# Shaping an antibody interface against a DUF2158 protein

The target is a DUF2158 domain-containing protein from Gammaproteobacteria: MILDRKPIYQIGDIVKLNSGGPEMVIFKATSPAKRPFDFTGNYQCQWFAGQKLESAKFAEASLTLISRKID

The starting binder is an antibody Fv: VH: QVQLVQSGAEVKKPGSSVKVSCKASGGNVLDYAIHWVRQAPGQGLEWIGRIGFRKLRANYNQKFKGRATITADKSTSTAYMELSSLRSEDTAVYYCARMDYYGGIYLDYWGQGTLVTVSS VL: QIQLTQSPSSLSASVGDRVTITCSASSSDLYIYWYQQKPGKAPKAWIYYDEYLVSGVPSRFSGSGSGTDYTLTISSLQPEDFATYYCQQDLFRIGTFGGGTKVEIK

Here is the predicted structure of the unmutated complex.
Amino acid sequence: MILDRKPIYQIGDIVKLNSGGPEMVIFKATSPAKRPFDFTGNYQCQWFAGQKLESAKFAEASLTLISRKID
Amino acid sequence: QVQLVQSGAEVKKPGSSVKVSCKASGGNVLDYAIHWVRQAPGQGLEWIGRIGFRKLRANYNQKFKGRATITADKSTSTAYMELSSLRSEDTAVYYCARMDYYGGIYLDYWGQGTLVTVSS
Amino acid sequence: QIQLTQSPSSLSASVGDRVTITCSASSSDLYIYWYQQKPGKAPKAWIYYDEYLVSGVPSRFSGSGSGTDYTLTISSLQPEDFATYYCQQDLFRIGTFGGGTKVEIK
Repeated sequence: MILDRKPIYQIGDIVKLNSGGPEMVIFKATSPAKRPFDFTGNYQCQWFAGQKLESAKFAEASLTLISRKID
Repeated sequence: QVQLVQSGAEVKKPGSSVKVSCKASGGNVLDYAIHWVRQAPGQGLEWIGRIGFRKLRANYNQKFKGRATITADKSTSTAYMELSSLRSEDTAVYYCARMDYYGGIYLDYWGQGTLVTVSS
Repeated sequence: QIQLTQSPSSLSASVGDRVTITCSASSSDLYIYWYQQKPGKAPKAWIYYDEYLVSGVPSRFSGSGSGTDYTLTISSLQPEDFATYYCQQDLFRIGTFGGGTKVEIK
């Protein structure tokens, strides 16, 4: 069993990939359930490609915070 | 304890503007966003926009872009919503509500509401 | 812009009834919040992230969501539960309320 890891981003935070690309919103910290007990180190992120809402999972280490949800 | 206190009721003529204030007390306002929500008599809730105190960025319901201006003053912990080119259908109670980044990230405290009446 | 459609717009029920309110979203993969409002009062946060109860909300309330459909359920309606309930979302900091569901005594 690996040490518990804690998410550093919250739902609604705006992030981007370190490699570039669009600004994305944190939709969900990935865990086995709707509970954040077992943060896997990944987030489901959403962004607009044109007018289409896209979604994908990204590792926490690959993301940079742009702004907090309340900023 | 957290409290949001709004400015008093206003009666306005069509074509004028109104500016409603919302003073937040308690907590750390740099971790707050203030949302503005209105409710016409007998109608549902309508989101107008929001602003965060730290970066002073506002986001708006597209319906109100061009007429609504949301601002805030960190030094007085006060947010403002100004609505221009008023019409009779803008008659409503205008609420401010708080979202705390370290809370549940929902609108947890609401102001008492400000009645704005637009009549010719 | 995301739209939320609540149904029914109103309902009449008796104390003790099971009540279900529906919120349909124009997009999937949202978190839905629920607010309770009594006449002449500001709304109160009730349910967040589809299913979690705000502190102080009675356990007879529950929320769920799947795809584009989200529900608020009251397992056994009490006199204090007569109110209007609104669903809400705020993806990308653009908020939207549903039209509301008024729960009235029969």

The site combines strand residues, including I14, V25, F27 and F48, with the loop at Q10 and I11 and the tail from R68 to D71. Binder residues are marked HC (heavy chain) or LC (light chain), and unmarked residues belong to the target. Numbering runs sequentially along each chain. All structures and binding outcomes here are computed, not measured.

## The edges of the site

What happens when HC L30F puts an aromatic ring in CDR-H1? Predicted binding is about the same, so the starting design stays. Both residues hydrogen-bond to R68 through their backbone, a contact that needs no particular side chain.

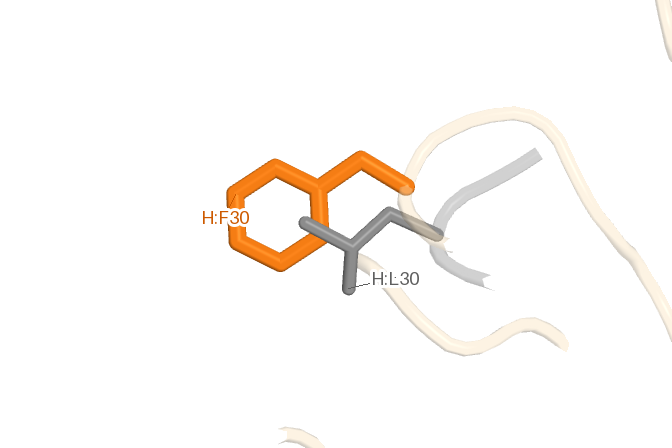
HC L30F is shown with the old side chain gray and the new one orange; target residues, blue in close-ups, are too distant to appear. These views use one predicted model apiece and draw its polar contacts as dashes; the text counts only contacts that most of the models share.

Does LC D29A, which removes a negative charge from CDR-L1, make a difference? The mutant is level by the score and is set aside. The position loses its contact with F27 and its backbone hydrogen bond to Q46, while LC L30 replaces LC Y31 against F27. This edge appears able to rearrange at little cost.

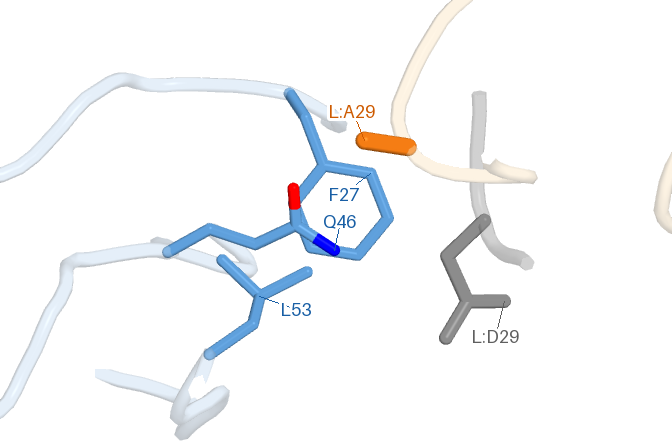
LC D29A is shown with target F27, Q46 and L53.

## The CDR3 loops and their neighbors

How does HC Y101N + LC F92V + LC R93S fare? It is predicted to bind far worse and is dropped. It removes a tyrosine lying against Q10, D13, R68 and I70, a phenylalanine covering the strands, and an arginine bonded to the target's backbone. The mutant cannot be placed reliably, and no single mutation can be blamed.

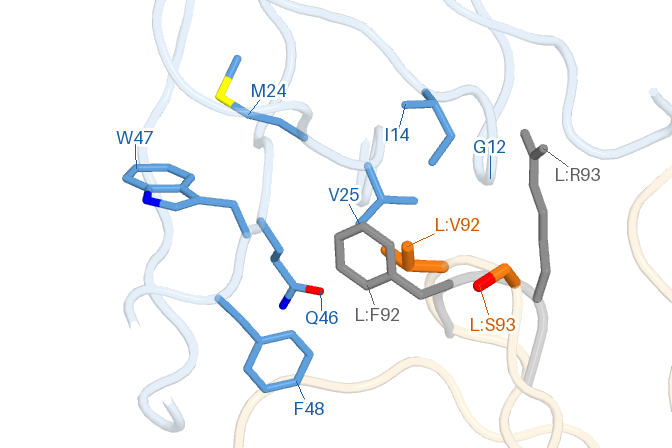
LC F92V and LC R93S appear with target G12, I14, M24, V25, Q46, W47 and F48.

What about HC Y101L + LC D90Q + LC R93W? This mutant underperforms badly in silico and is also dropped. Leucine lacks the tyrosine's hydroxyl, glutamine lacks the charge that pairs with K69, and tryptophan puts bulk where arginine makes hydrogen bonds. Any of these could matter, but the modelled complex is too uncertain to show new contacts.

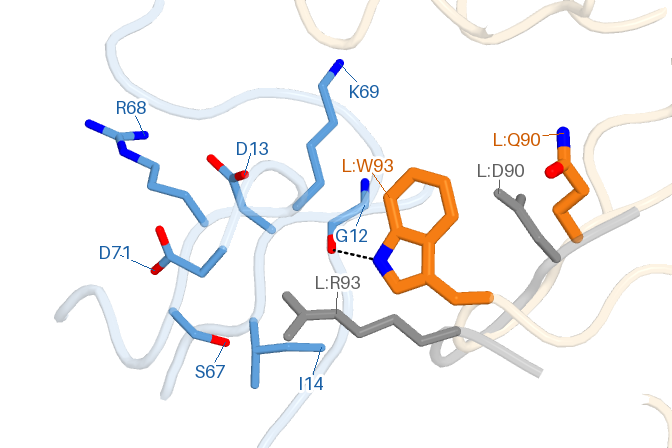
LC R93W and LC D90Q appear with target G12, D13, I14, S67, R68, K69 and D71.

What does deleting a hydroxyl with LC Y31F do? Predicted binding hardly moves, and tyrosine stays. Either ring rests on I11 and F27, suggesting that the ring does the work in this design. An added contact between LC L91 and F48 brings no evident gain.

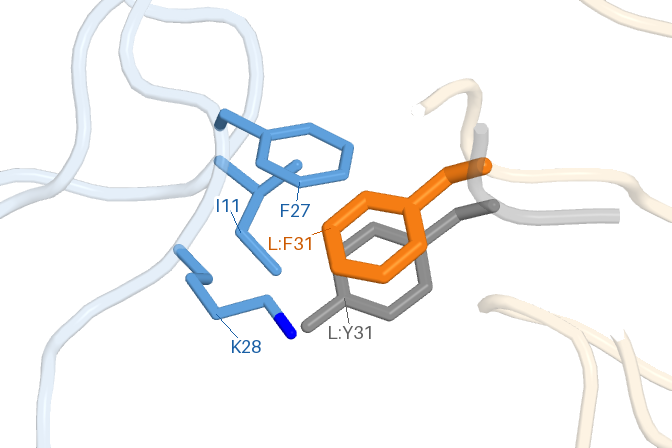
LC Y31F is shown with target I11, F27 and K28.

How does LC R93H affect CDR-L3? Predicted binding is stronger, making this the best design so far. Arginine hydrogen-bonds to the backbones of G12, S67, R68 and K69. Histidine keeps only the G12 bond but nestles against I14, S67 and K69, so its compact, largely neutral ring may suit a spot between hydrophobic and basic side chains. Elsewhere, HC R57 gains a hydrogen bond to S67, and LC Y31 gains one to the F27 backbone.

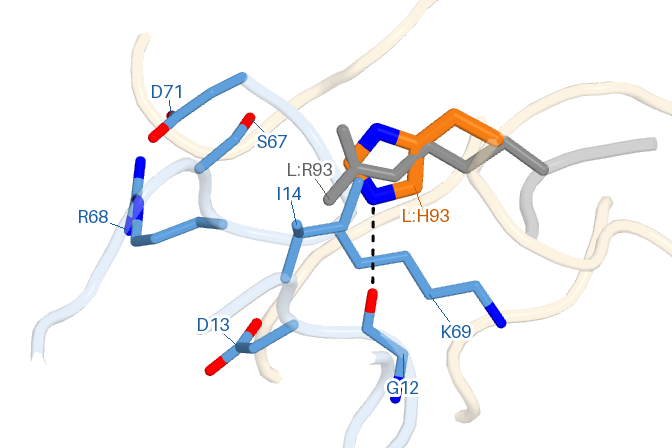
LC R93H is shown with target G12, D13, I14, S67, R68, K69 and D71.

## CDR-H2 and the target's tail

With LC H93 in place, what comes of HC R50N? Predicted binding is much weaker, so arginine remains. Its long side chain hydrogen-bonds to the backbone of K69, I70 and D71, which asparagine seems too short to reach. New backbone bonds from HC K55 and HC L56 to D71 do not make up the loss.

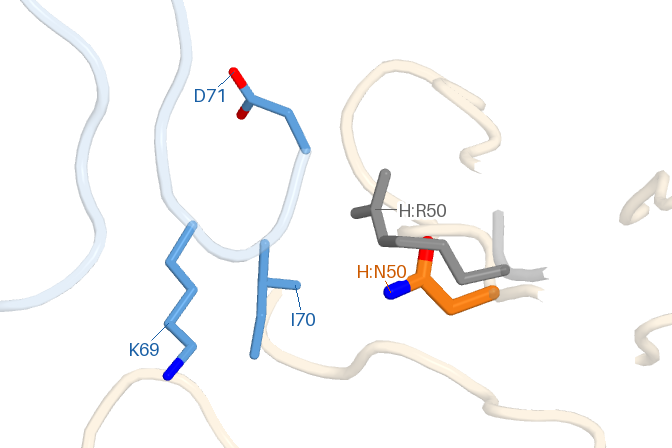
HC R50N is shown with target K69, I70 and D71.

Does exchanging one positive residue for another, HC K55R, matter? The two designs are comparable in silico, and lysine is kept. Arginine preserves the contact with D71 and adds a salt bridge to it. An ion pair at the end of a chain may be too mobile or exposed to add much.

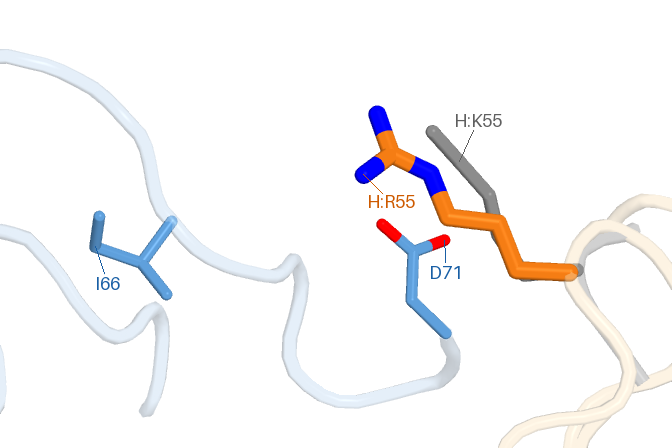
HC K55R is shown with target I66 and D71.

## The strand face and the Q10 loop

What if LC F92L swaps an aromatic side chain for an aliphatic one? This is expected to hurt greatly and is not kept. Phenylalanine spans I14, E23, M24, V25, W47 and F48, whereas leucine reaches only V25 and F48. Neighboring LC H93 also loses its hold on G12 and I14. The patch seems to need a broad ring as well as hydrophobicity.

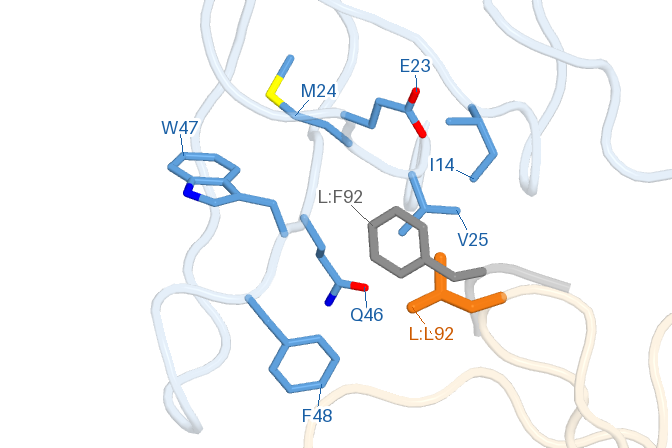
LC F92L is shown with target I14, E23, M24, V25, Q46, W47 and F48.

How does CDR-H3 respond to HC I105V? The mutant outperforms the best design so far in silico and takes its place. Isoleucine only grazes I11 and K69, while valine settles against K69. A better fit along that lysine is a plausible reason.

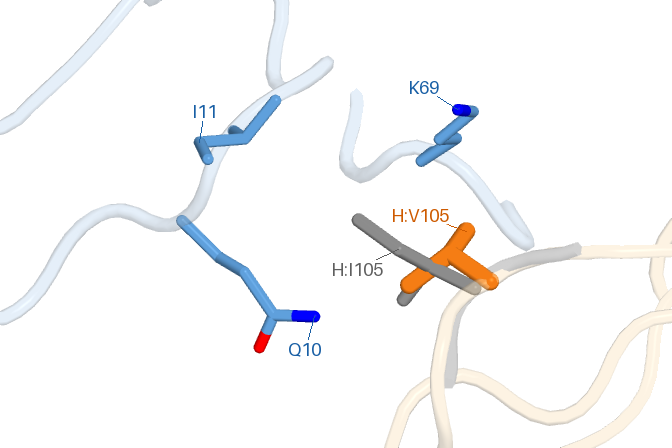
HC I105V is shown with target Q10, I11 and K69.

Where does HC Y102H + LC D29I + LC Y31W land? It is inferior by the score and is left behind. LC W31 extends to G12 and V25 but lacks the tyrosine's hydrogen bond to the F27 backbone. LC I29 loses the bond to Q46, and HC H102 merely brushes Q10. The binder also shifts, moving the HC R50 bond from the backbone of K69 to that of I70. These disturbances may outweigh the wider packing, though each mutation's share is unknown.

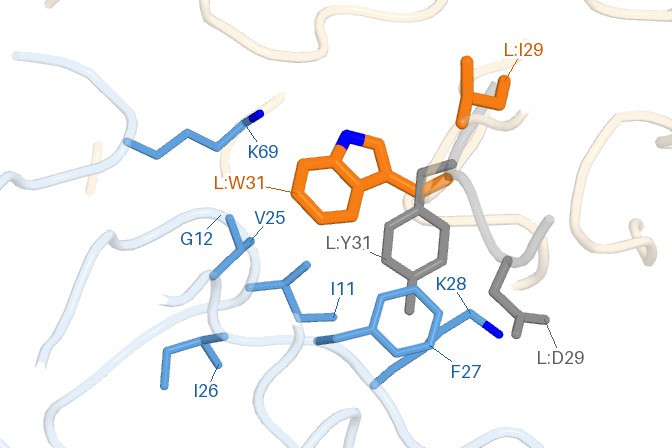
LC Y31W and LC D29I appear with target I11, G12, V25, I26, F27, K28 and K69.

What does a larger side chain do in HC V105Y? The mutant is predicted to bind better and becomes the best design so far. Tyrosine keeps the K69 contact, adds I70 and hydrogen-bonds to Q10, linking the target's tail and loop. Since valine and tyrosine both rank above isoleucine, shape and polar reach probably matter more here than size alone.

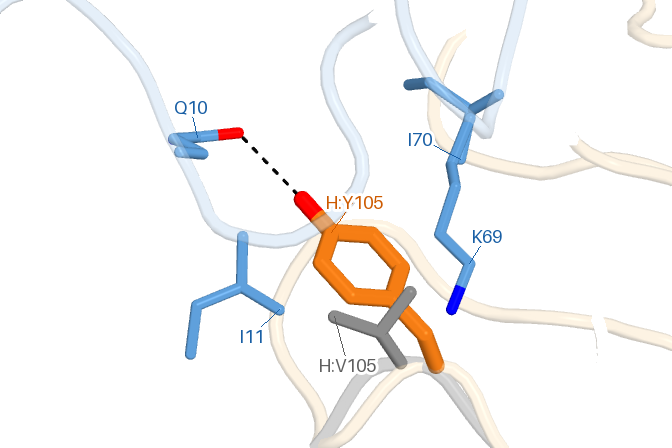
HC V105Y is shown with target Q10, I11, K69 and I70.

## Around K69 and out to CDR-L2

How does HC R57N + HC M99G + LC Y31L compare? It is far inferior by the score and is discarded. HC N57 still holds D71 but gives up S67 and the bond to the R68 backbone. HC G99 has no side chain to lay against K69, and LC L31 touches F27 but loses I11 and the hydrogen bond. HC Y101 and HC Y105 also lose their bonds to Q10, so the cost may have several sources.

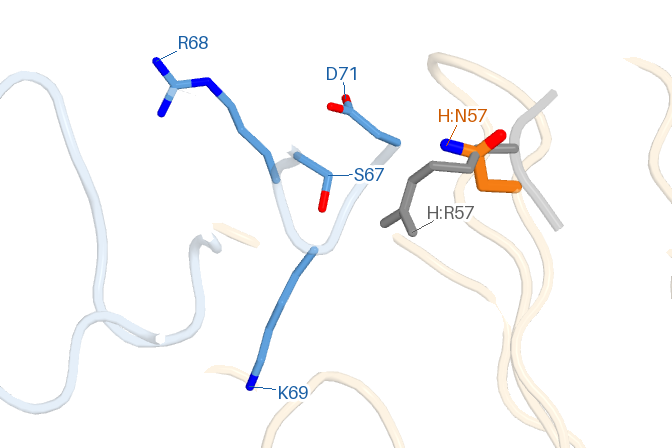
HC R57N is shown with target S67, R68, K69 and D71.

What follows when LC D90N turns a carboxylate into an amide? Predicted binding is far weaker, and aspartate stays. Its salt bridge with K69 disappears, asparagine finds no lasting contact, and the CDR-H3 hydrogen bonds to Q10 are lost too. Because the two side chains are almost the same size, the negative charge is probably what counts.

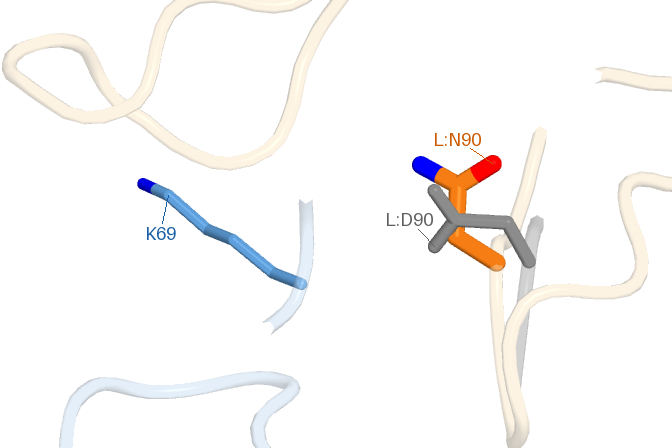
LC D90N is shown with target K69.

What is the effect of HC R50L + HC Y105F + LC L91V? The combination is expected to hurt severely and is rejected. It removes the groups that hydrogen-bond to the K69 backbone and to Q10, and shortens a leucine resting on V25, F48 and L53. No dependable arrangement of the complex emerges. The HC R50N result makes the lost arginine a suspect, but the other mutations may contribute.

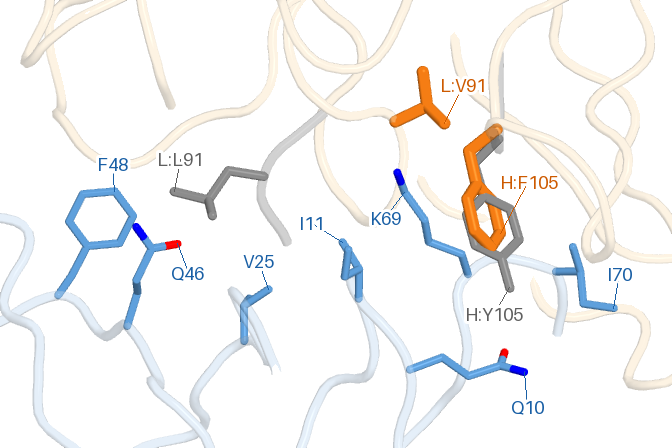
HC Y105F and LC L91V are overlaid on the earlier design's pose, with target Q10, I11, V25, Q46, F48, K69 and I70.

How do the asparagines of HC D100N + LC D50N + LC Y52N play out? The mutant is superior by the score, and all three mutations are kept. HC D100 only skims I70, the two light-chain residues have no stable target contact, and none of the asparagines makes one. HC Y101 even loses its contacts with Q10. The contacts do not explain this gain, and no one mutation can take the credit.

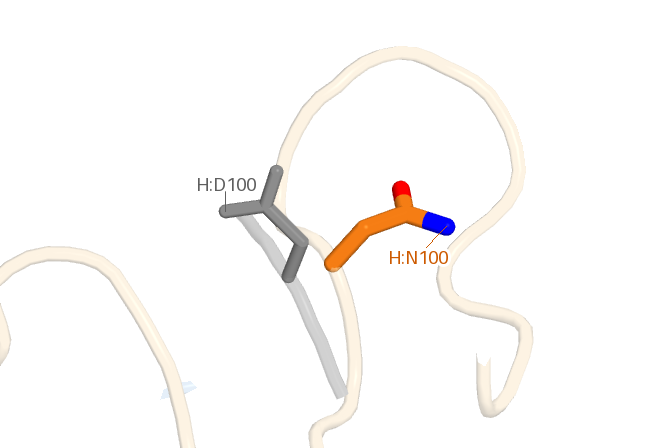
HC D100N is shown with no target residue near enough to draw.

## The whole interface

The best design overall carries HC D100N + HC I105Y + LC D50N + LC Y52N + LC R93H. It is predicted to bind far better than the start, with a confidently modelled interface.

Its sequence is: VH: QVQLVQSGAEVKKPGSSVKVSCKASGGNVLDYAIHWVRQAPGQGLEWIGRIGFRKLRANYNQKFKGRATITADKSTSTAYMELSSLRSEDTAVYYCARMNYYGGYYLDYWGQGTLVTVSS VL: QIQLTQSPSSLSASVGDRVTITCSASSSDLYIYWYQQKPGKAPKAWIYYNENLVSGVPSRFSGSGSGTDYTLTISSLQPEDFATYYCQQDLFHIGTFGGGTKVEIK

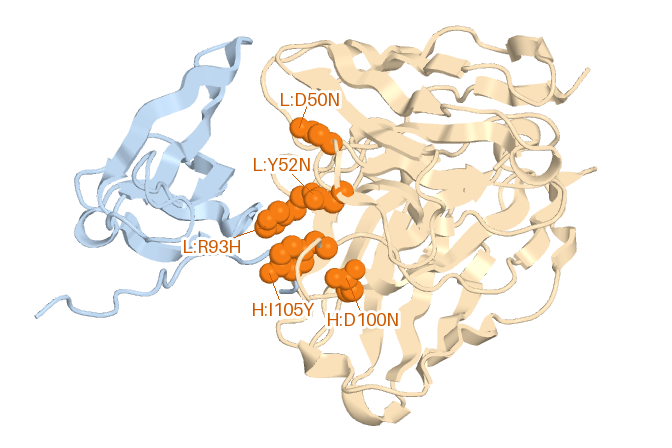
The whole complex shows the target in pale blue, the binder in pale orange, and side chains that differ from the start as orange spheres.

The predictions favor a binder that surrounds K69 and covers the neighboring strands. That means a negative charge at LC 90 to pair with K69, a long arginine at HC 50 to reach the tail's backbone, and a broad aromatic ring at LC 92 over I14, V25 and F48. They also prefer histidine at LC 93, between I14 and K69, and tyrosine at HC 105, reaching from K69 and I70 to Q10. The three asparagines are supported only as a group.

HC 30, HC 55, LC 29 and LC 31 tolerate the single mutations tried, without predicted benefit. The changes to avoid, by these predictions, are neutralizing LC D90, shortening HC R50, trading the LC F92 ring for leucine, and replacing several contacting side chains at once.